Redesigning a three-helix-face minibinder against a MarR-type domain from Cupriavidus

The target is an HTH marR-type domain-containing protein from Cupriavidus, and the sequence used here may be one domain of it. MarR-family proteins are best known as DNA-binding regulators of transcription.

Target sequence: MSRTTPPPAAFDGYLTQHLARAHAAVQARLEAALAAEGVQVEHWKVLRVLADAHGHAMGEVAQSLLMHPPTLTKLVDKMIAQGLAMRSPDSADNRRVLLYATDQGLELSARLDALVQAHEDSLVHRLGAAKARQLRTLLSTLDETRGPAPG

The site combines two short helical stretches, Asp77 to Gln82 and Asp103 to Gln104, with strand residues Met86 to Pro89, Val97, Tyr100 and Ala101. Gly83, Ser91, Asn94 and Thr102 lie in the loops. It is a mixed surface: Ile80, Met86, Pro89 and Val97 are nonpolar, Arg87 is positively charged, and Asp77 and Asp103 are negatively charged.

The binder is a 92-residue helical minibinder.

Starting design: MLKKAIKEIEEILEKGNISIAYSLVSFLSSVQGIPEDSPLVKYLKKYKKKKKTKEEKDYINLLRESYRFMKKKGFSDEETIEFLVSEAKDIQ

Predicted complex (target, then binder):
Amino acid sequence: MSRTTPPPAAFDGYLTQHLARAHAAVQARLEAALAAEGVQVEHWKVLRVLADAHGHAMGEVAQSLLMHPPTLTKLVDKMIAQGLAMRSPDSADNRRVLLYATDQGLELSARLDALVQAHEDSLVHRLGAAKARQLRTLLSTLDETRGPAPG
Amino acid sequence: MLKKAIKEIEEILEKGNISIAYSLVSFLSSVQGIPEDSPLVKYLKKYKKKKKTKEEKDYINLLRESYRFMKKKGFSDEETIEFLVSEAKDIQ
Repeated sequence: MSRTTPPPAAFDGYLTQHLARAHAAVQARLEAALAAEGVQVEHWKVLRVLADAHGHAMGEVAQSLLMHPPTLTKLVDKMIAQGLAMRSPDSADNRRVLLYATDQGLELSARLDALVQAHEDSLVHRLGAAKARQLRTLLSTLDETRGPAPG
Repeated sequence: MLKKAIKEIEEILEKGNISIAYSLVSFLSSVQGIPEDSPLVKYLKKYKKKKKTKEEKDYINLLRESYRFMKKKGFSDEETIEFLVSEAKDIQ
């Protein structure tokens, strides 16, 4: 890894600090890559949830993205104004309102997915494939939402 | 059917949201038509401009896209129009 910024010496023994710094660096590069499409990472995250072309309730999307509902609402309203998303009643319960991606939103999602994949490929290239797989496994061990290793 | 949607658009006008109301009537005219002597038609003729704003054009296109989407999902014209007008009231 030729361009890692080491943590300050006072924090070298703390994995939490290393994770925070690595996340910030990786996130900044991803944001730069998505800026070419005039979108933020949050646009991609919402479109990723909506990419199955099914309707999703606002609360469901907020929970999936670990996003505060008022923040998501403002983002979704902006995306609707941009023609990337739309609301529709749930056919099963017309009192519920579901969020969908538009055709334009799905097209943008596909382009953003390619940019994110290129970013991911760059990370793997920097680490080497074997070390990237090892890192993914180690990070999964820290992730409480994942169960025991798949059988 | 259109009665409820027209009344709701009149409420939007009364609150001073002229651009939203104009966009809704323009949308309704393109999809269903509105009785020629409706107060909404006369109102919009009074404020008719040769050129819609970009925001109005964008919103009208969003309404048309949403209408087509809901029709594909099996909603009736009445259900679709009432939902879209109700959503416009909530944006305020």

In the starting model, helix 4 of the binder supplied most of the contacts. Its Leu62 met the target's Ile80, Glu65 met Met86 and Thr102, Phe69 met Met86, Ser88 and Tyr100, Met70 met Pro89, and Lys73 met Tyr100. Phe75, in the following loop, touched the target's Pro89 and Ser91. On helix 5, Phe83 sat against Arg87, Ser88, Pro89 and Val97, while Glu87 formed a salt bridge with Arg87. All the structures described here, and every judgement of better or worse binding, were computed from predicted complexes; nothing was measured.

The first candidate carried p.Glu65Gln, on the helix 4 residue that touched the target's Met86 and Thr102. Computed binding was about the same, so the starting design remained the best design so far. Gln65 made only slight contact with the target's Gly83, Met86 and Gln104. The replacement removed a negative charge but kept a polar side chain of similar size, which may be why little changed.

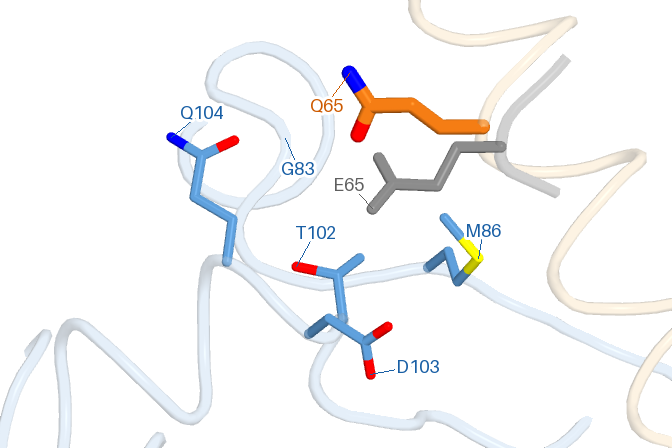
Close-up of p.Glu65Gln, with the old side chain in gray, the new one in orange and target residues including Met86, Thr102 and Asp103 in blue. Dashes in these pictures mark polar contacts in a single prediction; only those that persist from model to model count as bonds in the text.

The next candidate was p.Lys73Trp. Lys73, towards the end of helix 4, had rested against the target's Tyr100. Predicted binding was reduced, and the replacement was dropped. The model could not place Trp73 reliably, so its contacts are unknown. One possible reason is that tryptophan, though large and aromatic, lacks lysine's positive charge.

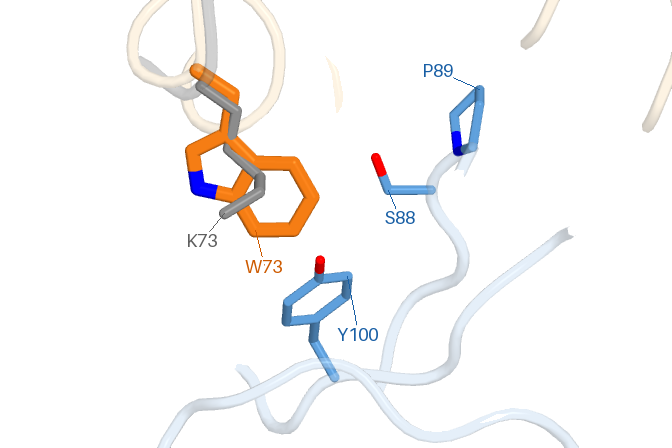
Close-up of p.Lys73Trp laid onto the earlier design's pose, near the target's Ser88, Pro89 and Tyr100.

A different side chain was then tried at the same place, p.Lys73Val, again giving up the lysine that touched the target's Tyr100. The modelled interaction got weaker, and the starting design was kept. No trustworthy position emerged for Val73. Valine is shorter than lysine and uncharged, so it probably could not replace what the lysine offered.

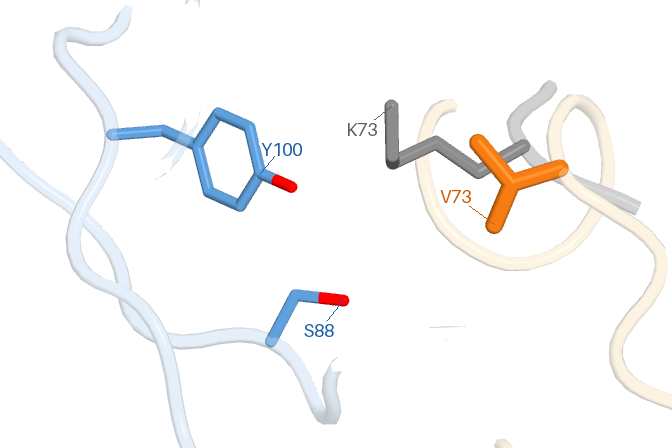
Close-up of p.Lys73Val, near the target's Ser88 and Tyr100.

Another candidate returned to the helix 4 glutamate with p.Glu65Asp, which shortened the side chain facing the target's Met86 and Thr102 but kept its charge. It was predicted to be neutral and was not carried forward. Asp65 only grazed Met86, while the binder's Lys73 gained a hydrogen bond to the target's Tyr100. That gain may have offset the contact lost by the shorter acid.

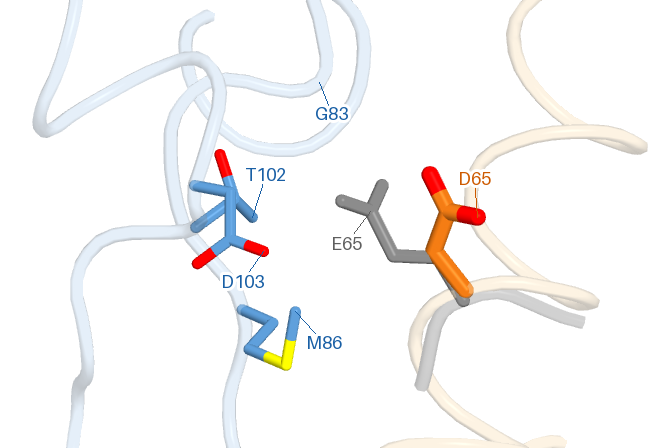
Close-up of p.Glu65Asp, with the target's Gly83, Met86, Thr102 and Asp103.

The replacement p.Asp58Asn lay further up helix 4, where Asp58 had no lasting contact with the target. Computed binding went up, and this became the best design so far. Asn58 had no lasting contact either; the one recorded gain was that the binder's Glu65 now reached the target's Asp103. The contacts do not really explain the improvement, though the loss of a negative charge is the plain chemical difference.

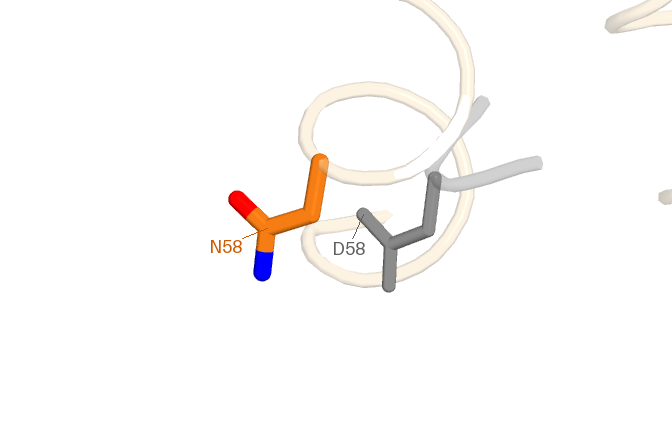
Close-up of p.Asp58Asn, where no target residue is close enough to be drawn.

On that background came a double candidate, p.Phe69Tyr + p.Phe83Lys. Phe69 had touched the target's Met86, Ser88 and Tyr100, and Phe83 had covered Arg87, Ser88, Pro89 and Val97. Predicted binding fell sharply, and the pair was rejected. Neither new side chain could be positioned with confidence. Lysine at 83 gives up an aromatic surface and brings a positive charge towards the target's Arg87, a likely problem, but the share due to Tyr69 cannot be separated.

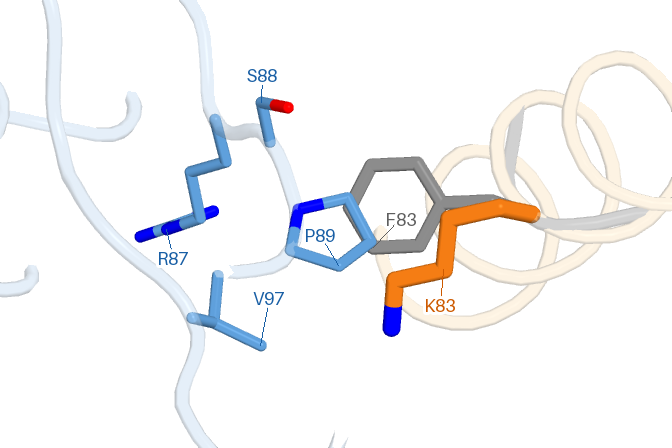
Close-up of p.Phe83Lys laid onto the earlier design's pose, with the target's Arg87, Ser88, Pro89 and Val97.

Next, p.Glu65Ala cut the helix 4 glutamate back to a methyl group. In the best design so far, Glu65 touched the target's Thr102 and Asp103 and formed a hydrogen bond to the backbone of Asp103, even though its own negative charge sat close to that of Asp103. The replacement was predicted to be deleterious and was set aside. Ala65 had no dependable modelled position. Alanine's side chain cannot form a hydrogen bond, and losing that bond probably cost more than relieving the like charges gained.

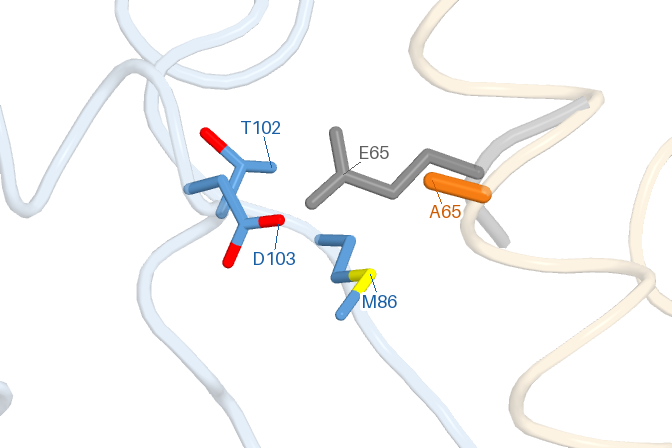
Close-up of p.Glu65Ala, with the target's Met86, Thr102 and Asp103.

The candidate p.Leu62Glu changed a nonpolar helix 4 residue that had rested on the target's Ile80. The modelled interaction became weaker, so the asparagine-58 design stayed in front. Glu62 could not be located reliably. The likely reason is that a charged side chain is poorly suited to a spot beside a nonpolar isoleucine.

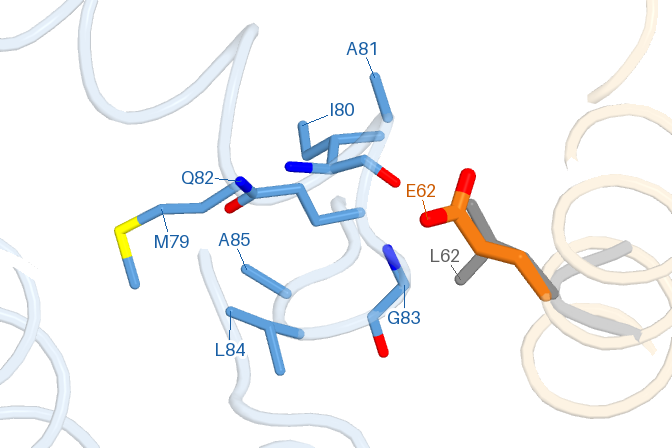
Close-up of p.Leu62Glu laid onto the earlier design's pose, around the target's Ile80, Ala81 and Gly83.

Another pair followed, p.Glu65Asn + p.Phe83Tyr. Glu65 was still hydrogen-bonded to the backbone of the target's Asp103, and Phe83 still covered Arg87, Ser88, Pro89 and Val97. Computed binding dropped by a large margin, and neither replacement was kept. Both new side chains were left without a confident placement. Asparagine is shorter than glutamate and tyrosine adds a polar group to a largely nonpolar contact; either could have hurt, and the pair does not show which did.

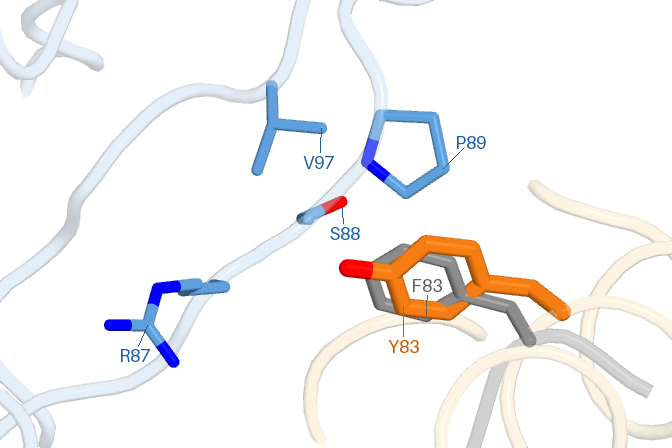
Close-up of p.Phe83Tyr, with the target's Arg87, Ser88, Pro89 and Val97.

The replacement p.Ser66Asn fell between the helix 4 residues already described. Ser66 had come only just within reach of the target's Met86. Predicted binding was greatly improved, and this candidate became the best design so far. Asn66 settled against Met86 and formed hydrogen bonds to the backbone of the target's Arg87 and to Ser88. The binder's Leu62 also gained contacts with Gly83, Met86 and Thr102. The larger polar side chain probably helped by pairing with polar groups that serine had left unused.

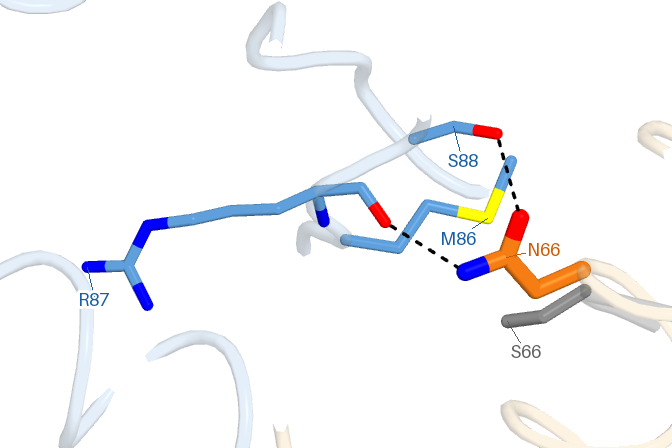
Close-up of p.Ser66Asn, with the target's Met86, Arg87 and Ser88.

A further double candidate was p.Asn58Tyr + p.Phe69Leu. Asn58 now touched the target's Gln82, and Phe69 touched Met86, Ser88 and Tyr100. Predicted binding was unchanged overall, and the asparagine-66 design was retained. Tyr58 reached both Gln82 and Gln104, whereas Leu69 kept only Tyr100; the binder's Lys73 also gained a hydrogen bond to Tyr100. Contact won by the larger tyrosine may have balanced contact lost by the smaller leucine, but the two were never tested apart.

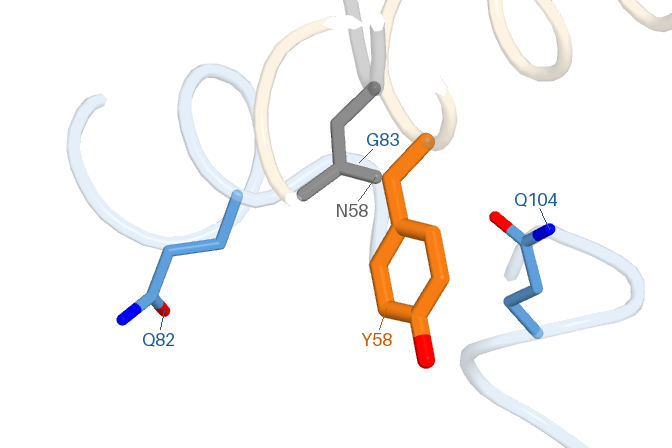
Close-up of p.Asn58Tyr, with the target's Gln82, Gly83 and Gln104.

Tyrosine at 58 appeared again in p.Asn58Tyr + p.Lys73Glu. In the best design so far, Asn58 touched the target's Gln82, while Lys73 touched Ser91 and formed hydrogen bonds to Ser88 and to the backbone of Pro89. The pair was predicted to be strongly deleterious and went no further. Neither new residue had a trustworthy position. Reversing the charge at 73 is the more suspect change, since the pair containing Tyr58 without it had been neutral, but this remains an inference.

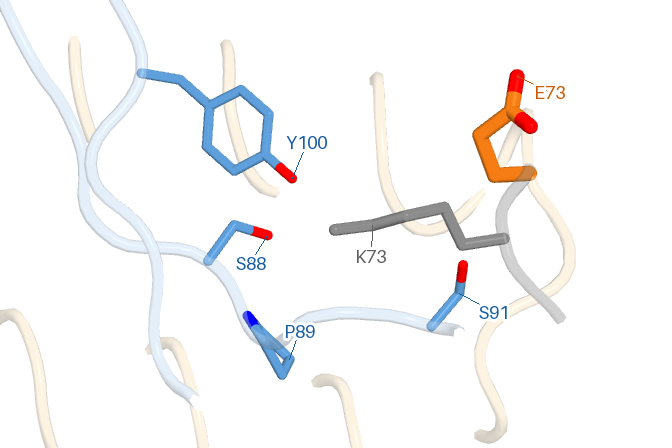
Close-up of p.Lys73Glu laid onto the earlier design's pose, near the target's Ser88, Pro89, Ser91 and Tyr100.

The single replacement p.Asn58Asp restored the starting residue at 58, in place of the asparagine touching the target's Gln82. Computed binding went down a long way, and Asn58 was kept. Asp58 still touched Gln82, so the contacts do not account for the size of the loss. The returning negative charge is the obvious suspect.

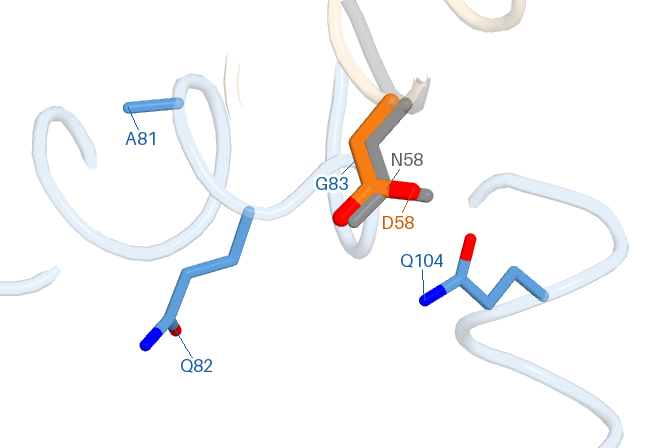
Close-up of p.Asn58Asp, with the target's Ala81, Gln82, Gly83 and Gln104.

In the loop after helix 4, p.Phe75Tyr altered an aromatic residue that touched the target's Pro89, Ser91 and Asn94. The modelled interaction was essentially as strong as before, and the best design so far did not change. Tyr75 held on to Pro89 and Asn94 and added a hydrogen bond to Asn94, but lost Ser91. Keeping the aromatic ring probably preserved most of the contact.

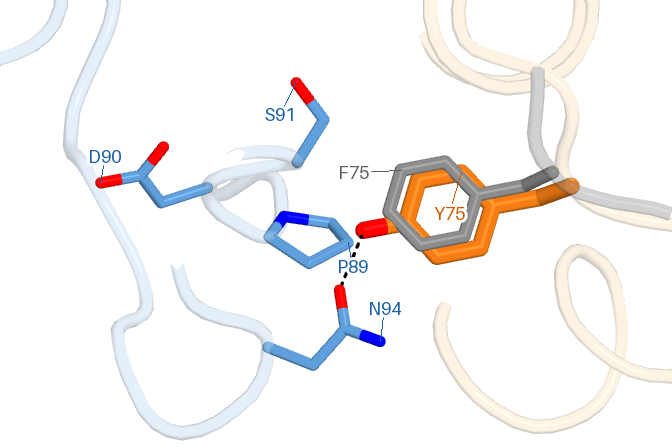
Close-up of p.Phe75Tyr, with the target's Pro89, Asp90, Ser91 and Asn94.

Two helix 4 residues changed together in p.Leu62Ala + p.Glu65Gln. Leu62 had touched the target's Ile80, Gly83, Met86 and Thr102. Glu65 had touched Met86, Thr102 and Asp103, with a hydrogen bond to the backbone of Asp103 but also a like charge beside it. Computed binding rose by a wide margin, and the pair was carried forward as the best design so far. Ala62 kept only Gly83. Gln65 kept all of its predecessor's contacts and its backbone hydrogen bond, and added another hydrogen bond to Asp103. Elsewhere, the binder's Glu55 now touched the target's Gln82, and Asn58 touched Gln104 and formed a hydrogen bond to it through its own backbone. Removing the charge clash with Asp103 probably helped, but the credit cannot be divided between the two replacements.

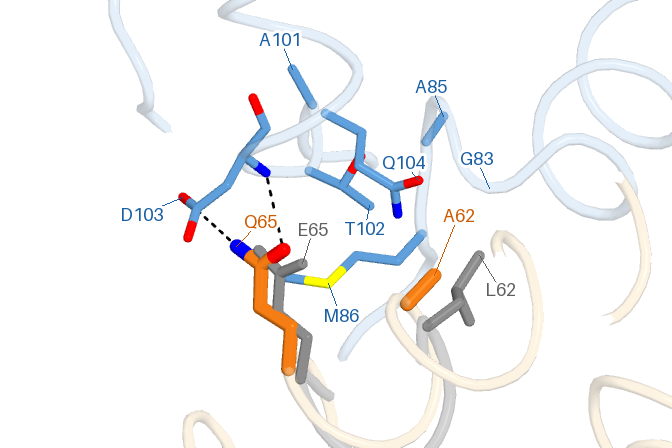
Close-up of p.Leu62Ala + p.Glu65Gln, with target residues including Gly83, Met86, Thr102 and Asp103.

The candidate p.Ile20Asn + p.Tyr59Pro involved two helices. Ile20, on helix 2, had just brushed the target's Ala81, and Tyr59, on helix 4, had touched Ile80 and Ala81. Predicted binding was severely reduced, and the pair was discarded. Asn20 had no lasting contact, and Pro59 made only light contact with Ala81, Gln82 and Gly83. Contacts from the binder's Glu55 and Asn58 to the target disappeared as well. Proline tends to disrupt helices, which could explain that wider loss, though the part played by Asn20 is unknown.

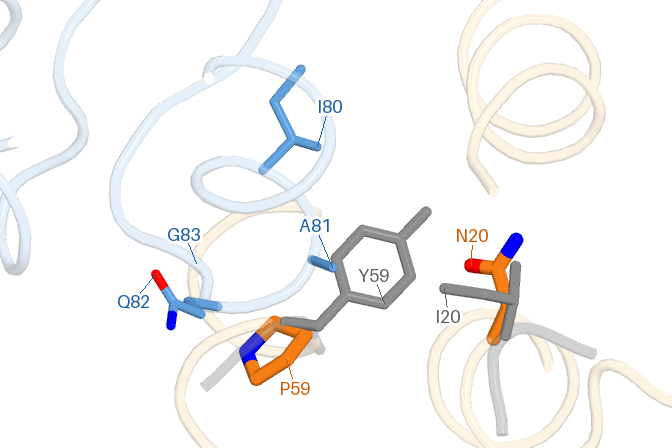
Close-up of p.Ile20Asn + p.Tyr59Pro, with the target's Ile80, Ala81, Gln82 and Gly83.

On helix 5, p.Glu87Asp shortened the acid that formed a salt bridge with the target's Arg87. It was predicted to be neutral, and Glu87 stayed. Asp87 preserved the salt bridge, while the binder's Ile20 and Ile91 gained contacts with the target's Ala81 and Asp77. The retained negative charge opposite Arg87 is the likeliest reason the swap was tolerated.

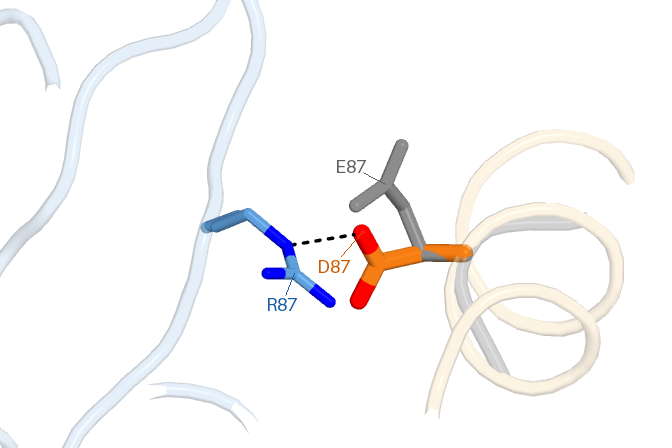
Close-up of p.Glu87Asp, with the target's Arg87.

Finally, p.Asn66Val replaced the asparagine that touched the target's Met86 and formed hydrogen bonds to the backbone of Arg87 and to Ser88. The modelled interaction weakened, and the replacement was not adopted. Val66 still touched Met86 but made neither hydrogen bond, as expected of a nonpolar side chain. Nearby, the binder's Asn58 lost its backbone hydrogen bond to Gln104, Gln65 lost contact with Asp103, and Phe69 lost contact with Met86.

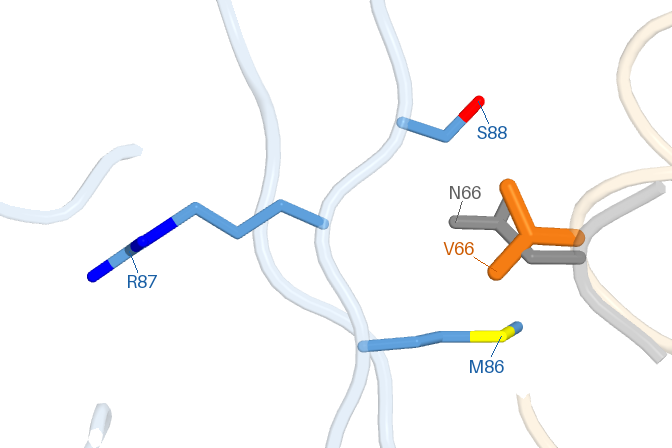
Close-up of p.Asn66Val, with the target's Met86, Arg87 and Ser88.

The best design overall was therefore the one carrying p.Asp58Asn, p.Leu62Ala, p.Glu65Gln and p.Ser66Asn, with a large predicted improvement over the start.

Final design: MLKKAIKEIEEILEKGNISIAYSLVSFLSSVQGIPEDSPLVKYLKKYKKKKKTKEEKNYINALRQNYRFMKKKGFSDEETIEFLVSEAKDIQ

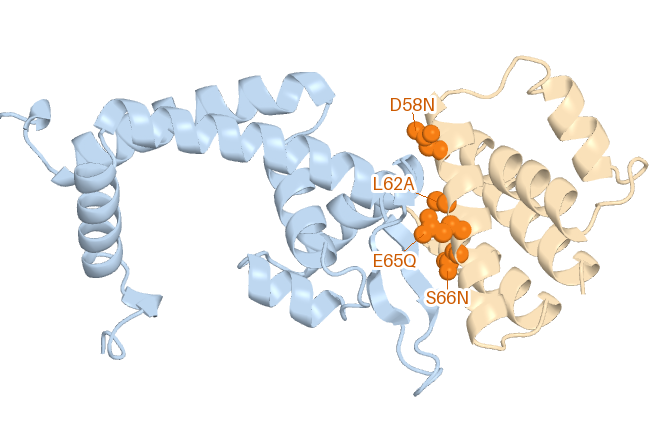
The whole final complex, with the target in pale blue, the binder in pale orange and the side chains that differ from the start as orange spheres.

Taken together, the predictions favor a binder whose helix 4 lies along the target's Ile80 to Ser88 stretch and reaches Thr102 to Gln104. The clearest lesson is at binder position 66: asparagine, able to touch Met86 and hydrogen-bond with Arg87's backbone and Ser88, was favored over both serine and valine. Position 65 calls for a polar side chain that can reach Asp103. Glutamine suits it without adding a like charge, although its benefit appeared only alongside Ala62; alanine was disfavored. At 58, a neutral asparagine was preferred to aspartate in both direct comparisons, for reasons the contacts leave open. At 62, a small nonpolar residue is acceptable in the final setting, and glutamate is best avoided.

Around the target's strands, the predictions favor lysine at binder position 73, where tryptophan and valine both scored worse and glutamate failed as part of a pair. Position 75 accepts phenylalanine or tyrosine, and position 87 accepts either acid opposite Arg87. Phenylalanine at 83 appears valuable against Arg87, Ser88, Pro89 and Val97, but both replacements there came with a second change, so the evidence is weaker. The same caution applies to Phe69, and to Tyr59, where proline is a poor choice for a helix in any case. The main things to avoid are extra negative charge near Asp103, charged side chains beside Ile80, and nonpolar replacements where the binder hydrogen-bonds with the target. Whether any of these designs binds in reality remains to be tested.